User: The surface this binder covers is mostly helical, with a few loop residues, and mixes nonpolar and aromatic side chains with charged ones. The target is an ArpU family transcriptional regulator, possibly just one domain of it, and the design is an 80-residue minibinder.

Target sequence: MMIGVEQLVLFKKAKLDKAKTAQAVKDFFTEDFGHYLNLANKHLSDISSPTLDPNNVGGHDGLNHQDERMTANLDAQACVLAVDHTISSCSHISGTILYLYFIKHWSNDRIRSKLGYQSTRFNEVKNDACVEFAERFDFWRKEDGSSIEDLQVFESLETAEGISKSGH

Starting binder: MSSVEQAREILEEVKQAIEDGDPRGVIFAGFQAFKKLRLLLSPEEDSDIESALEAVMDDPENVDKQQRVVELIQAFLDAQ

The two are predicted to dock like this:
């Protein structure tokens, strides 16, 4: 009798770990995105340009490593485009917070005070924005042809049973 | 629907937020309209609209600054 295993798998479908997903998004922007911008030869103000001007495509490097640099640059351009599409496809609130914090580098305090949030509420809304980013980024990272891995982090079956425990 | 048409719809949301006295609605919808247009804006238009949005964020209750955002976006849309 094996019906319990299949029913358990369906009942315990992988659930998004929102806290770890939000952290993965923050880590991506903090640790990786600046590097992708540099490889894509783009400034933050240029994030909205989805196509290269053929006359401006780099070609000055005649070295043996030219193919690897071209591949890395094209992949970085796809990543930057996917980030731009993702933020633009988010809700108005999420898209604005993501843009101001990760693209314009506004401090948490500045964004919170200018948008009229209390600290606890702002943290919730920012984490929700990061989760929305990760969910929509799964589509755009693939659609725009980037090699960037999924930023969504899913609960294990063991972790899901303990996720809501507060101390005490 | 084109980015221009989407921005026109969102700009009506901005206008409604101004009428309702909702500075947060102005800010959120204003940034969304701006982002829908970014591929079409000249560098000067991009800078002017972004600066106008930041001015609203720095002084959210100022209706003249809110109207300046609408004026700049509407002027661009009317030229399309």
């Amino acid at each position: 009798m094996m019906i319990g295993v299949e029913q358990l798998v369906l009942f315990k479908k992988a659930k998004l770990d929102k806290a770890k997903t939000a952290q993965a998004v923050k880590d991506f922007f903090t640790e990786d995105f600046g590097h992708y911008l540099n490889l894509a030869n783009k400034h933050l103000s240029d994030i909205s340009s989805p196509t290269l001007d053929p006359n401006n495509v780099g070609g000055h490097d005649g070295l043996n490593h030219q193919d690897e640099r071209m591949t890395a640059n094209l992949d970085a351009q796809a990543c930057v485009l996917a980030v731009d599409h993702t933020i633009s496809s988010c809700s108005h609130i999420s898209g604005t917070i993501l843009y101001l914090y990760f693209i314009k580098h506004w401090s948490n305090d500045r964004i919170r005070s200018k948008l009229g949030y209390q600290s606890t509420r702002f943290n919730e809304v920012k984490n929700d924005a990061c989760v929305e980013f990760a969910e929509r980024f799964d589509f755009w990272r693939k659609e725009d042809g980037s090699s960037i891995e999924d930023l969504q982090v899913f609960e294990s079956l063991e972790t899901a049973e303990g996720i809501s425990k507060s101390g005490h | 629907m084109s980015s221009v048409e989407q921005a026109r719809e969102i700009l009506e949301e901005v206008k409604q937020a101004i009428e309702d006295g909702d500075p947060r609605g102005v800010i959120f919808a204003g940034f969304q309209a701006f982002k829908k247009l970014r591929l079409l804006l000249s560098p000067e238009e991009d800078s002017d609209i972004e600066s106008a949005l930041e001015a609203v964020m720095d002084d959210p209750e100022n209706v003249d600054k809110q109207q300046r955002v609408v004026e700049l976006i509407q002027a661009f849309l009317d030229a399309q």

How do the two meet?

Expert: All structures and binding effects here are predicted by computer, not measured in a laboratory. The binder's second helix lies across target His92, Thr96 and Tyr99, its third faces Lys104, Trp106, Arg110 and Lys114, and its first reaches His92. Each candidate is compared with the parent, the best design so far.

User: Binder Ala29, in the second helix, only grazes target His92. So if I introduce Ala29Lys, does binding go down?

Expert: Yes, predicted binding drops, and the binder has no dependable placement. A long, charged side chain may fit poorly where a methyl group sat. Ala29 stays.

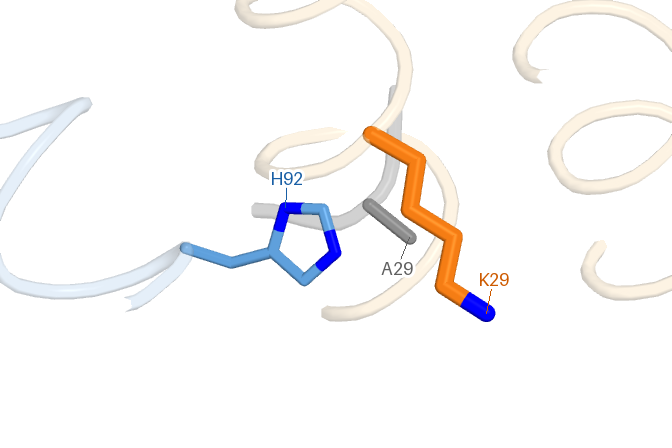
Ala29Lys near target His92, with the old side chain gray, the new one orange and target residues blue. Here and below, any dashes link polar atoms that lie close in one sampled model; the discussion ignores those that don't recur across predictions.

User: Binder Lys35, on the same helix, brushes target Ile87, Ser88, Gly95 and Tyr99. Is Lys35Ser a gain or a loss for binding?

Expert: A large predicted gain, so this becomes the parent. Ser35 makes only light contact with Ile87 and Ser88, but binder Gln32 now hydrogen-bonds to the backbone of target Ser88 and Cys90 and rests against Gly95. Removing the long lysine probably lets the helix settle more snugly.

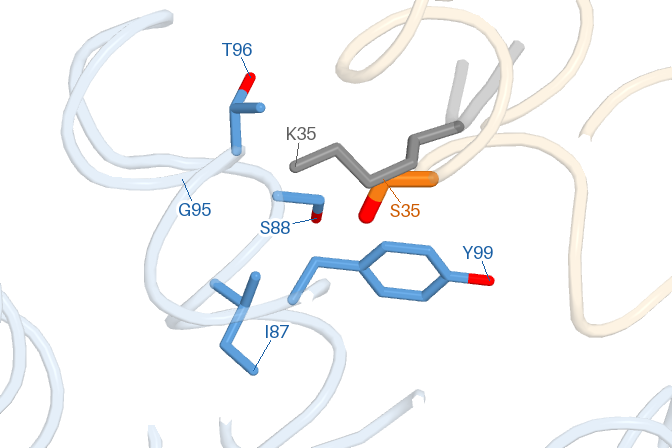
Lys35Ser with target Ile87, Ser88, Gly95, Thr96 and Tyr99.

User: Binder Leu39, further along that helix, leans on target Asp84. Assess whether Leu39Ile is likely to gain or lose affinity.

Expert: It is predicted to lose a great deal, with no reliable bound arrangement. Isoleucine is the same size but branches next to the backbone, which may spoil the fit and suits a helix less well. Leucine is kept.

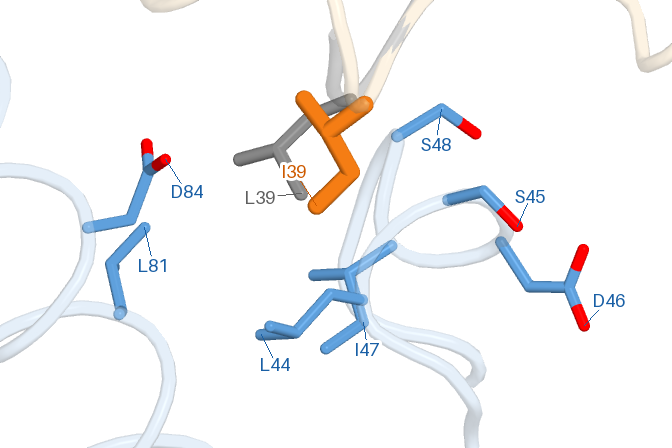
Leu39Ile laid onto the parent's pose, near target Ile47, Leu81 and Asp84.

User: Binder Phe31, in the second helix, sits against target Thr96, Tyr99 and Leu100. True or false: Phe31Tyr makes it a weaker binder.

Expert: False, it is predicted to become stronger, and the mutation joins Ser35 in the parent. Tyr31 touches the same residues, while binder Gln32 adds a hydrogen bond to the backbone of target Ile87. The new hydroxyl has no evident partner, so a small shift in seating may be responsible.

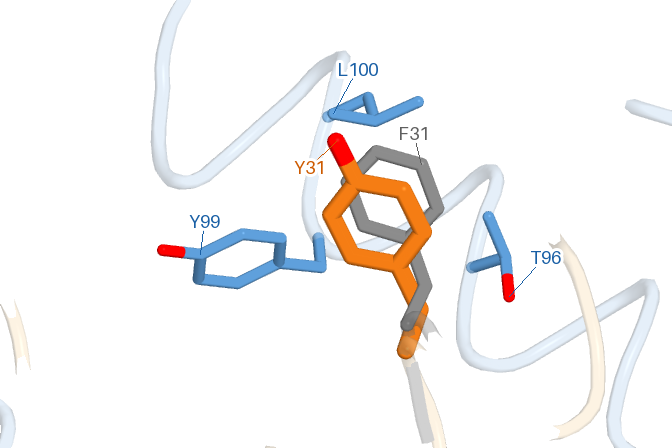
Phe31Tyr with target Thr96, Tyr99 and Leu100.

User: A turn earlier, binder Phe28 nestles among target His92, Ile93, Thr96 and Leu115, and its backbone hydrogen-bonds to Thr96. If I introduce Phe28Tyr, does binding go down?

Expert: Yes, it falls sharply in the prediction, and the docking becomes uncertain. This ring appears more enclosed, so a hydroxyl might clash or be buried without a partner. The same substitution can have opposite effects one helical turn apart. Phe28 remains.

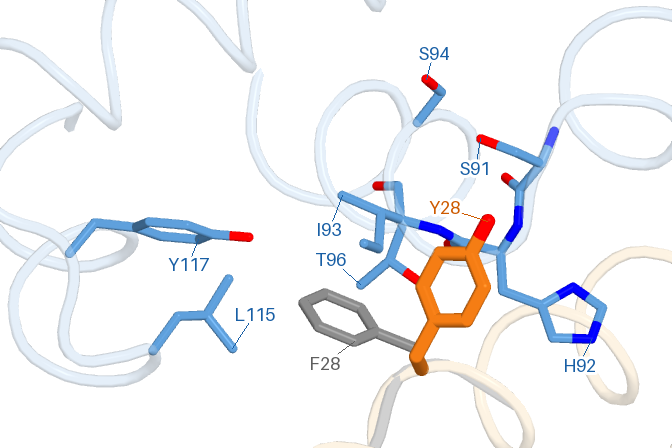
Phe28Tyr placed on the parent's pose, among target His92, Ile93, Thr96, Leu115 and Tyr117.

User: In the third helix, binder Glu54 lies against target Trp106 and forms a salt bridge with Arg110. Would you call Glu54Asp a gain or a loss?

Expert: Seemingly neither; the prediction is a wash. The shorter Asp54 loses the Trp106 contact but keeps the salt bridge, suggesting that charge matters more than length here. The parent keeps Glu54.

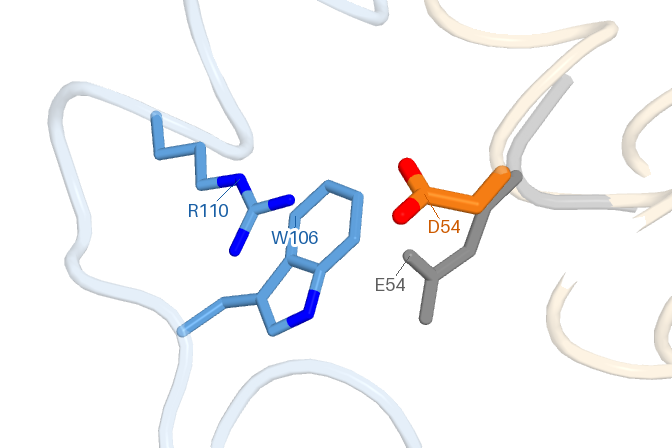
Glu54Asp with target Trp106 and Arg110.

User: Binder Asp58, a turn further on, makes a salt bridge with target Lys114. Assess the likely effect of Asp58Asn on affinity.

Expert: A heavy loss is expected, and no convincing complex emerges. Asparagine has nearly the same shape but no charge, which points to the attraction to Lys114 as the useful feature. Asp58 stays.

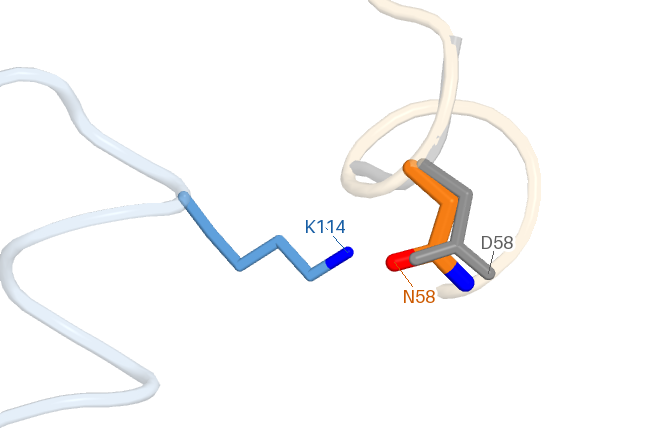
Asp58Asn overlaid on the parent's pose, beside target Lys114.

User: Binder Glu50, also in the third helix, hydrogen-bonds to target Tyr99 and lies along Lys104, forming a salt bridge with it. True or false: Glu50Ser weakens binding.

Expert: True, predicted binding is much weaker, and the binder's position is in doubt. Serine is neutral and probably too short to reach either partner. The glutamate is retained.

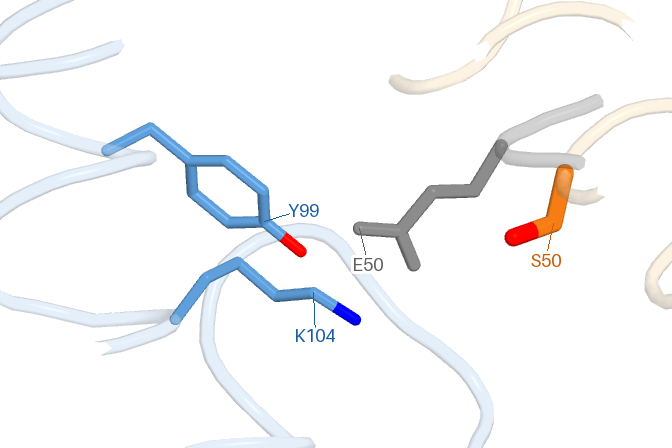
Glu50Ser with target Tyr99 and Lys104.

User: Back in the second helix, binder Tyr31 covers target Thr96, Tyr99 and Leu100. If I introduce Tyr31Asn, does binding go down?

Expert: Yes, the modelled binding drops steeply, leaving no trustworthy pose. Phenylalanine and tyrosine both offer this patch a broad ring, which a small polar amide presumably cannot replace. Tyr31 carries forward.

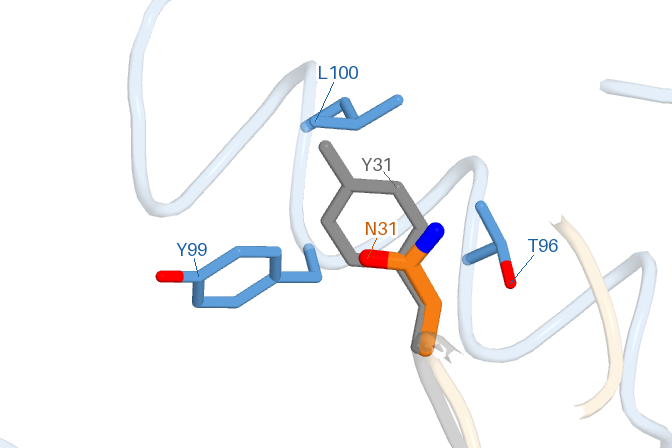
Tyr31Asn laid onto the parent's pose, facing target Thr96, Tyr99 and Leu100.

User: Binder Glu54 still contacts target Trp106 and pairs with Arg110. In your view, is Glu54Tyr a gain or a loss?

Expert: A large loss in the prediction, with no settled binding mode. A ring could in principle stack on tryptophan, but tyrosine gives up the negative charge that glutamate and aspartate share, and its bulk may also interfere. The parent is unchanged.

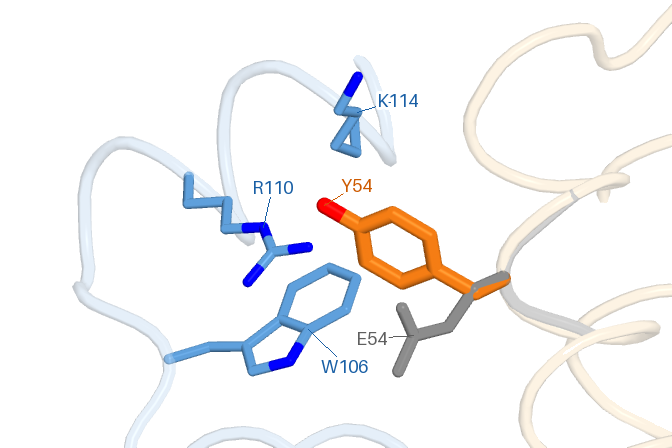
Glu54Tyr placed on the parent's pose, near target Trp106, Arg110 and Lys114.

User: Take binder Leu39 again, resting on target Asp84. Assess whether Leu39Val gains or loses affinity.

Expert: It is expected to lose substantially, and the complex cannot be placed with confidence. Valine, like isoleucine, branches close to the backbone. Both are nonpolar, so leucine's shape or its preference for helices probably matters, and it stays.

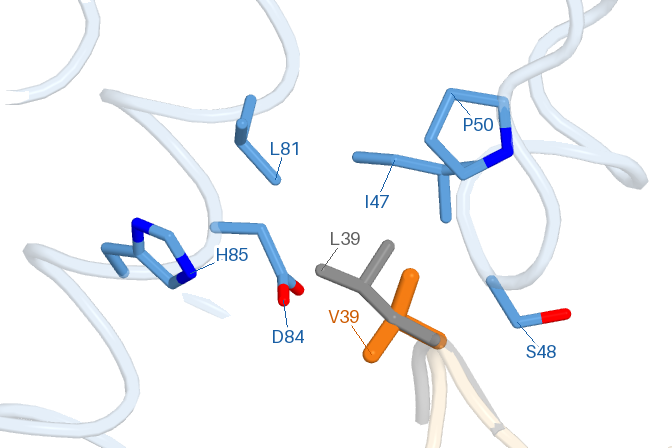
Leu39Val overlaid on the parent's pose, near target Leu81, Asp84 and His85.

User: Consider binder Glu54, against target Trp106 and Arg110. True or false: Glu54Gln makes it a weaker binder.

Expert: True, far weaker by prediction, with no reliable docking. Glutamine preserves the length and removes the charge, while aspartate does the reverse and is tolerated. Together they argue that this position needs a carboxylate near the target's basic residues. Glu54 is kept.

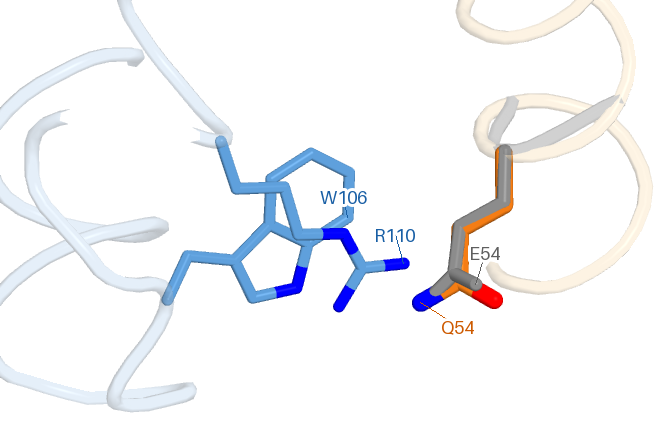
Glu54Gln laid onto the parent's pose, beside target Trp106 and Arg110.

User: Binder Arg38, in the second helix, forms a salt bridge with target Asp84 and lies against Tyr99. If I introduce Arg38Asn, does binding go down?

Expert: Yes, computed binding falls a long way, and no clear bound position remains. Asparagine has neither the positive charge nor the reach of arginine, so both interactions are probably lost. Arg38 stays.

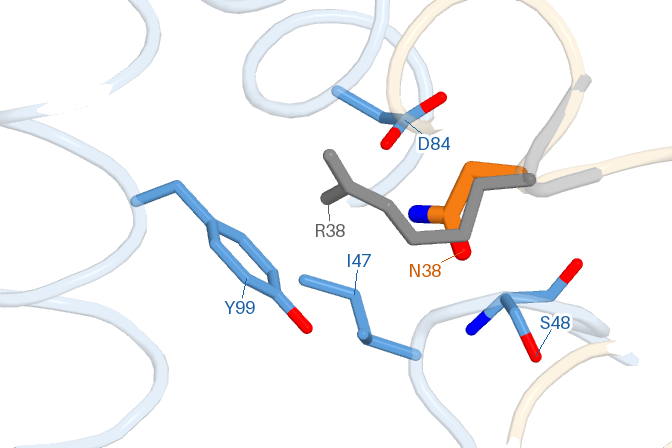
Arg38Asn placed on the parent's pose, near target Asp84 and Tyr99.

User: Binder Ala29 still just skims target His92. Is Ala29Gln a gain or a loss?

Expert: Seemingly a large loss, and the predicted placement is unreliable. Glutamine is neutral, so lysine's charge cannot be the whole problem here. Limited room would fit both results, although alanine's faint contact does not establish that. Alanine remains.

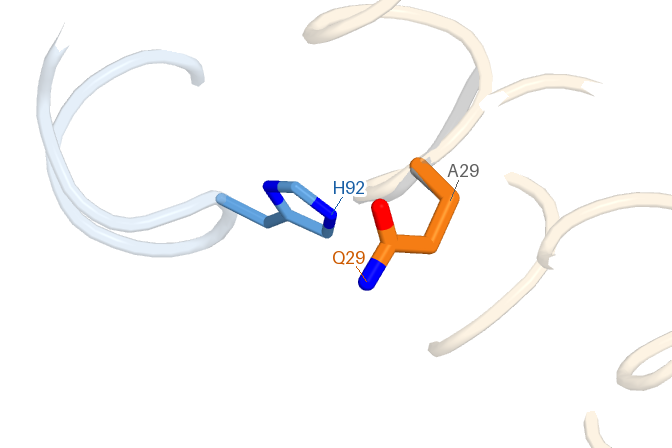
Ala29Gln overlaid on the parent's pose, beside target His92.

User: Binder Gln32, in the second helix, hydrogen-bonds to the backbone of target Ile87, Ser88 and Cys90 and touches His92 and Gly95. Assess whether Gln32Ser is likely to gain or lose affinity.

Expert: It is predicted to gain, and becomes the parent. Ser32 gives up those backbone bonds but stays against His92 and now hydrogen-bonds to it. A compact polar side chain may fit this spot more comfortably, so a longer list of hydrogen bonds need not mean a better design.

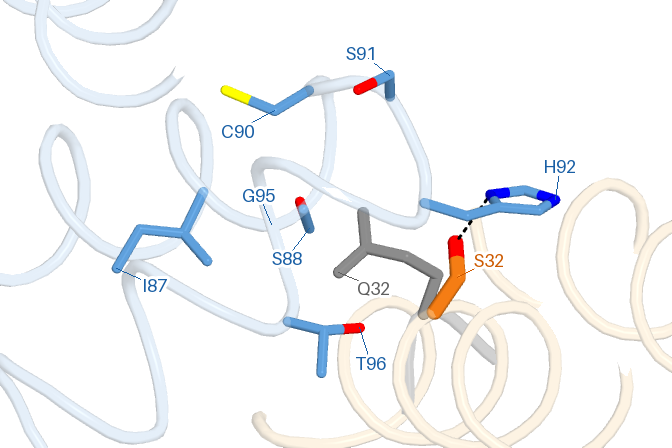
Gln32Ser with target Ile87, Ser88, Cys90, His92 and Gly95.

User: Which design is best overall?

Expert: The one carrying Phe31Tyr/Gln32Ser/Lys35Ser, all in the second helix. Its predicted binding is far better than the starting design's, and its interface is modelled with confidence.

Final binder: MSSVEQAREILEEVKQAIEDGDPRGVIFAGYSAFSKLRLLLSPEEDSDIESALEAVMDDPENVDKQQRVVELIQAFLDAQ

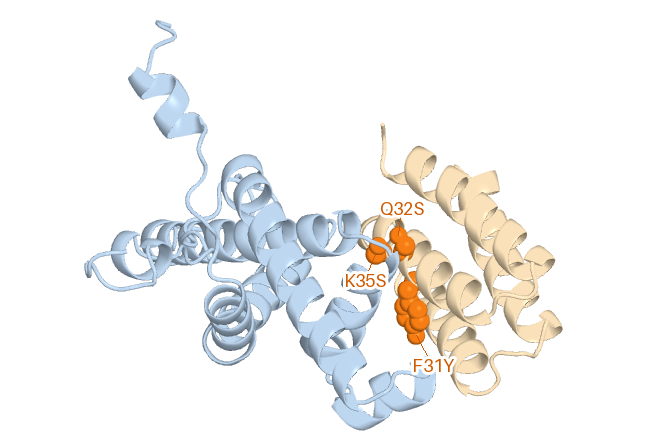
The final complex, with the target pale blue, the binder pale orange and the side chains that differ from the start as orange spheres.

User: What does this target want from a binder?

Expert: The predictions favor an aromatic center: binder Phe28 against target His92, Ile93, Thr96, Leu115 and Tyr117, and Tyr31 over Thr96, Tyr99 and Leu100. Nearby they favor small side chains, with Ala29 and Ser32 by target His92 and Ser35 by Ser88.

Around that center, they favor complementary charges: binder Arg38 with target Asp84, Glu50 with Lys104, and Asp58 with Lys114. Position 54 prefers glutamate or aspartate, although the final model shows only its Trp106 contact and no salt bridge to Arg110. Position 39 prefers leucine, against target Asp84.

Binder Glu13 also hydrogen-bonds to target His92, Arg24 does so to Leu115 and Tyr117, and Met57 lies among Leu100, Trp106, Lys114 and Leu115, but their importance is untested.

The predictions argue against tyrosine at binder position 28, losing the ring at 31, long side chains at 29, 32 or 35, isoleucine or valine at 39, and neutral replacements at 38, 50, 54 or 58.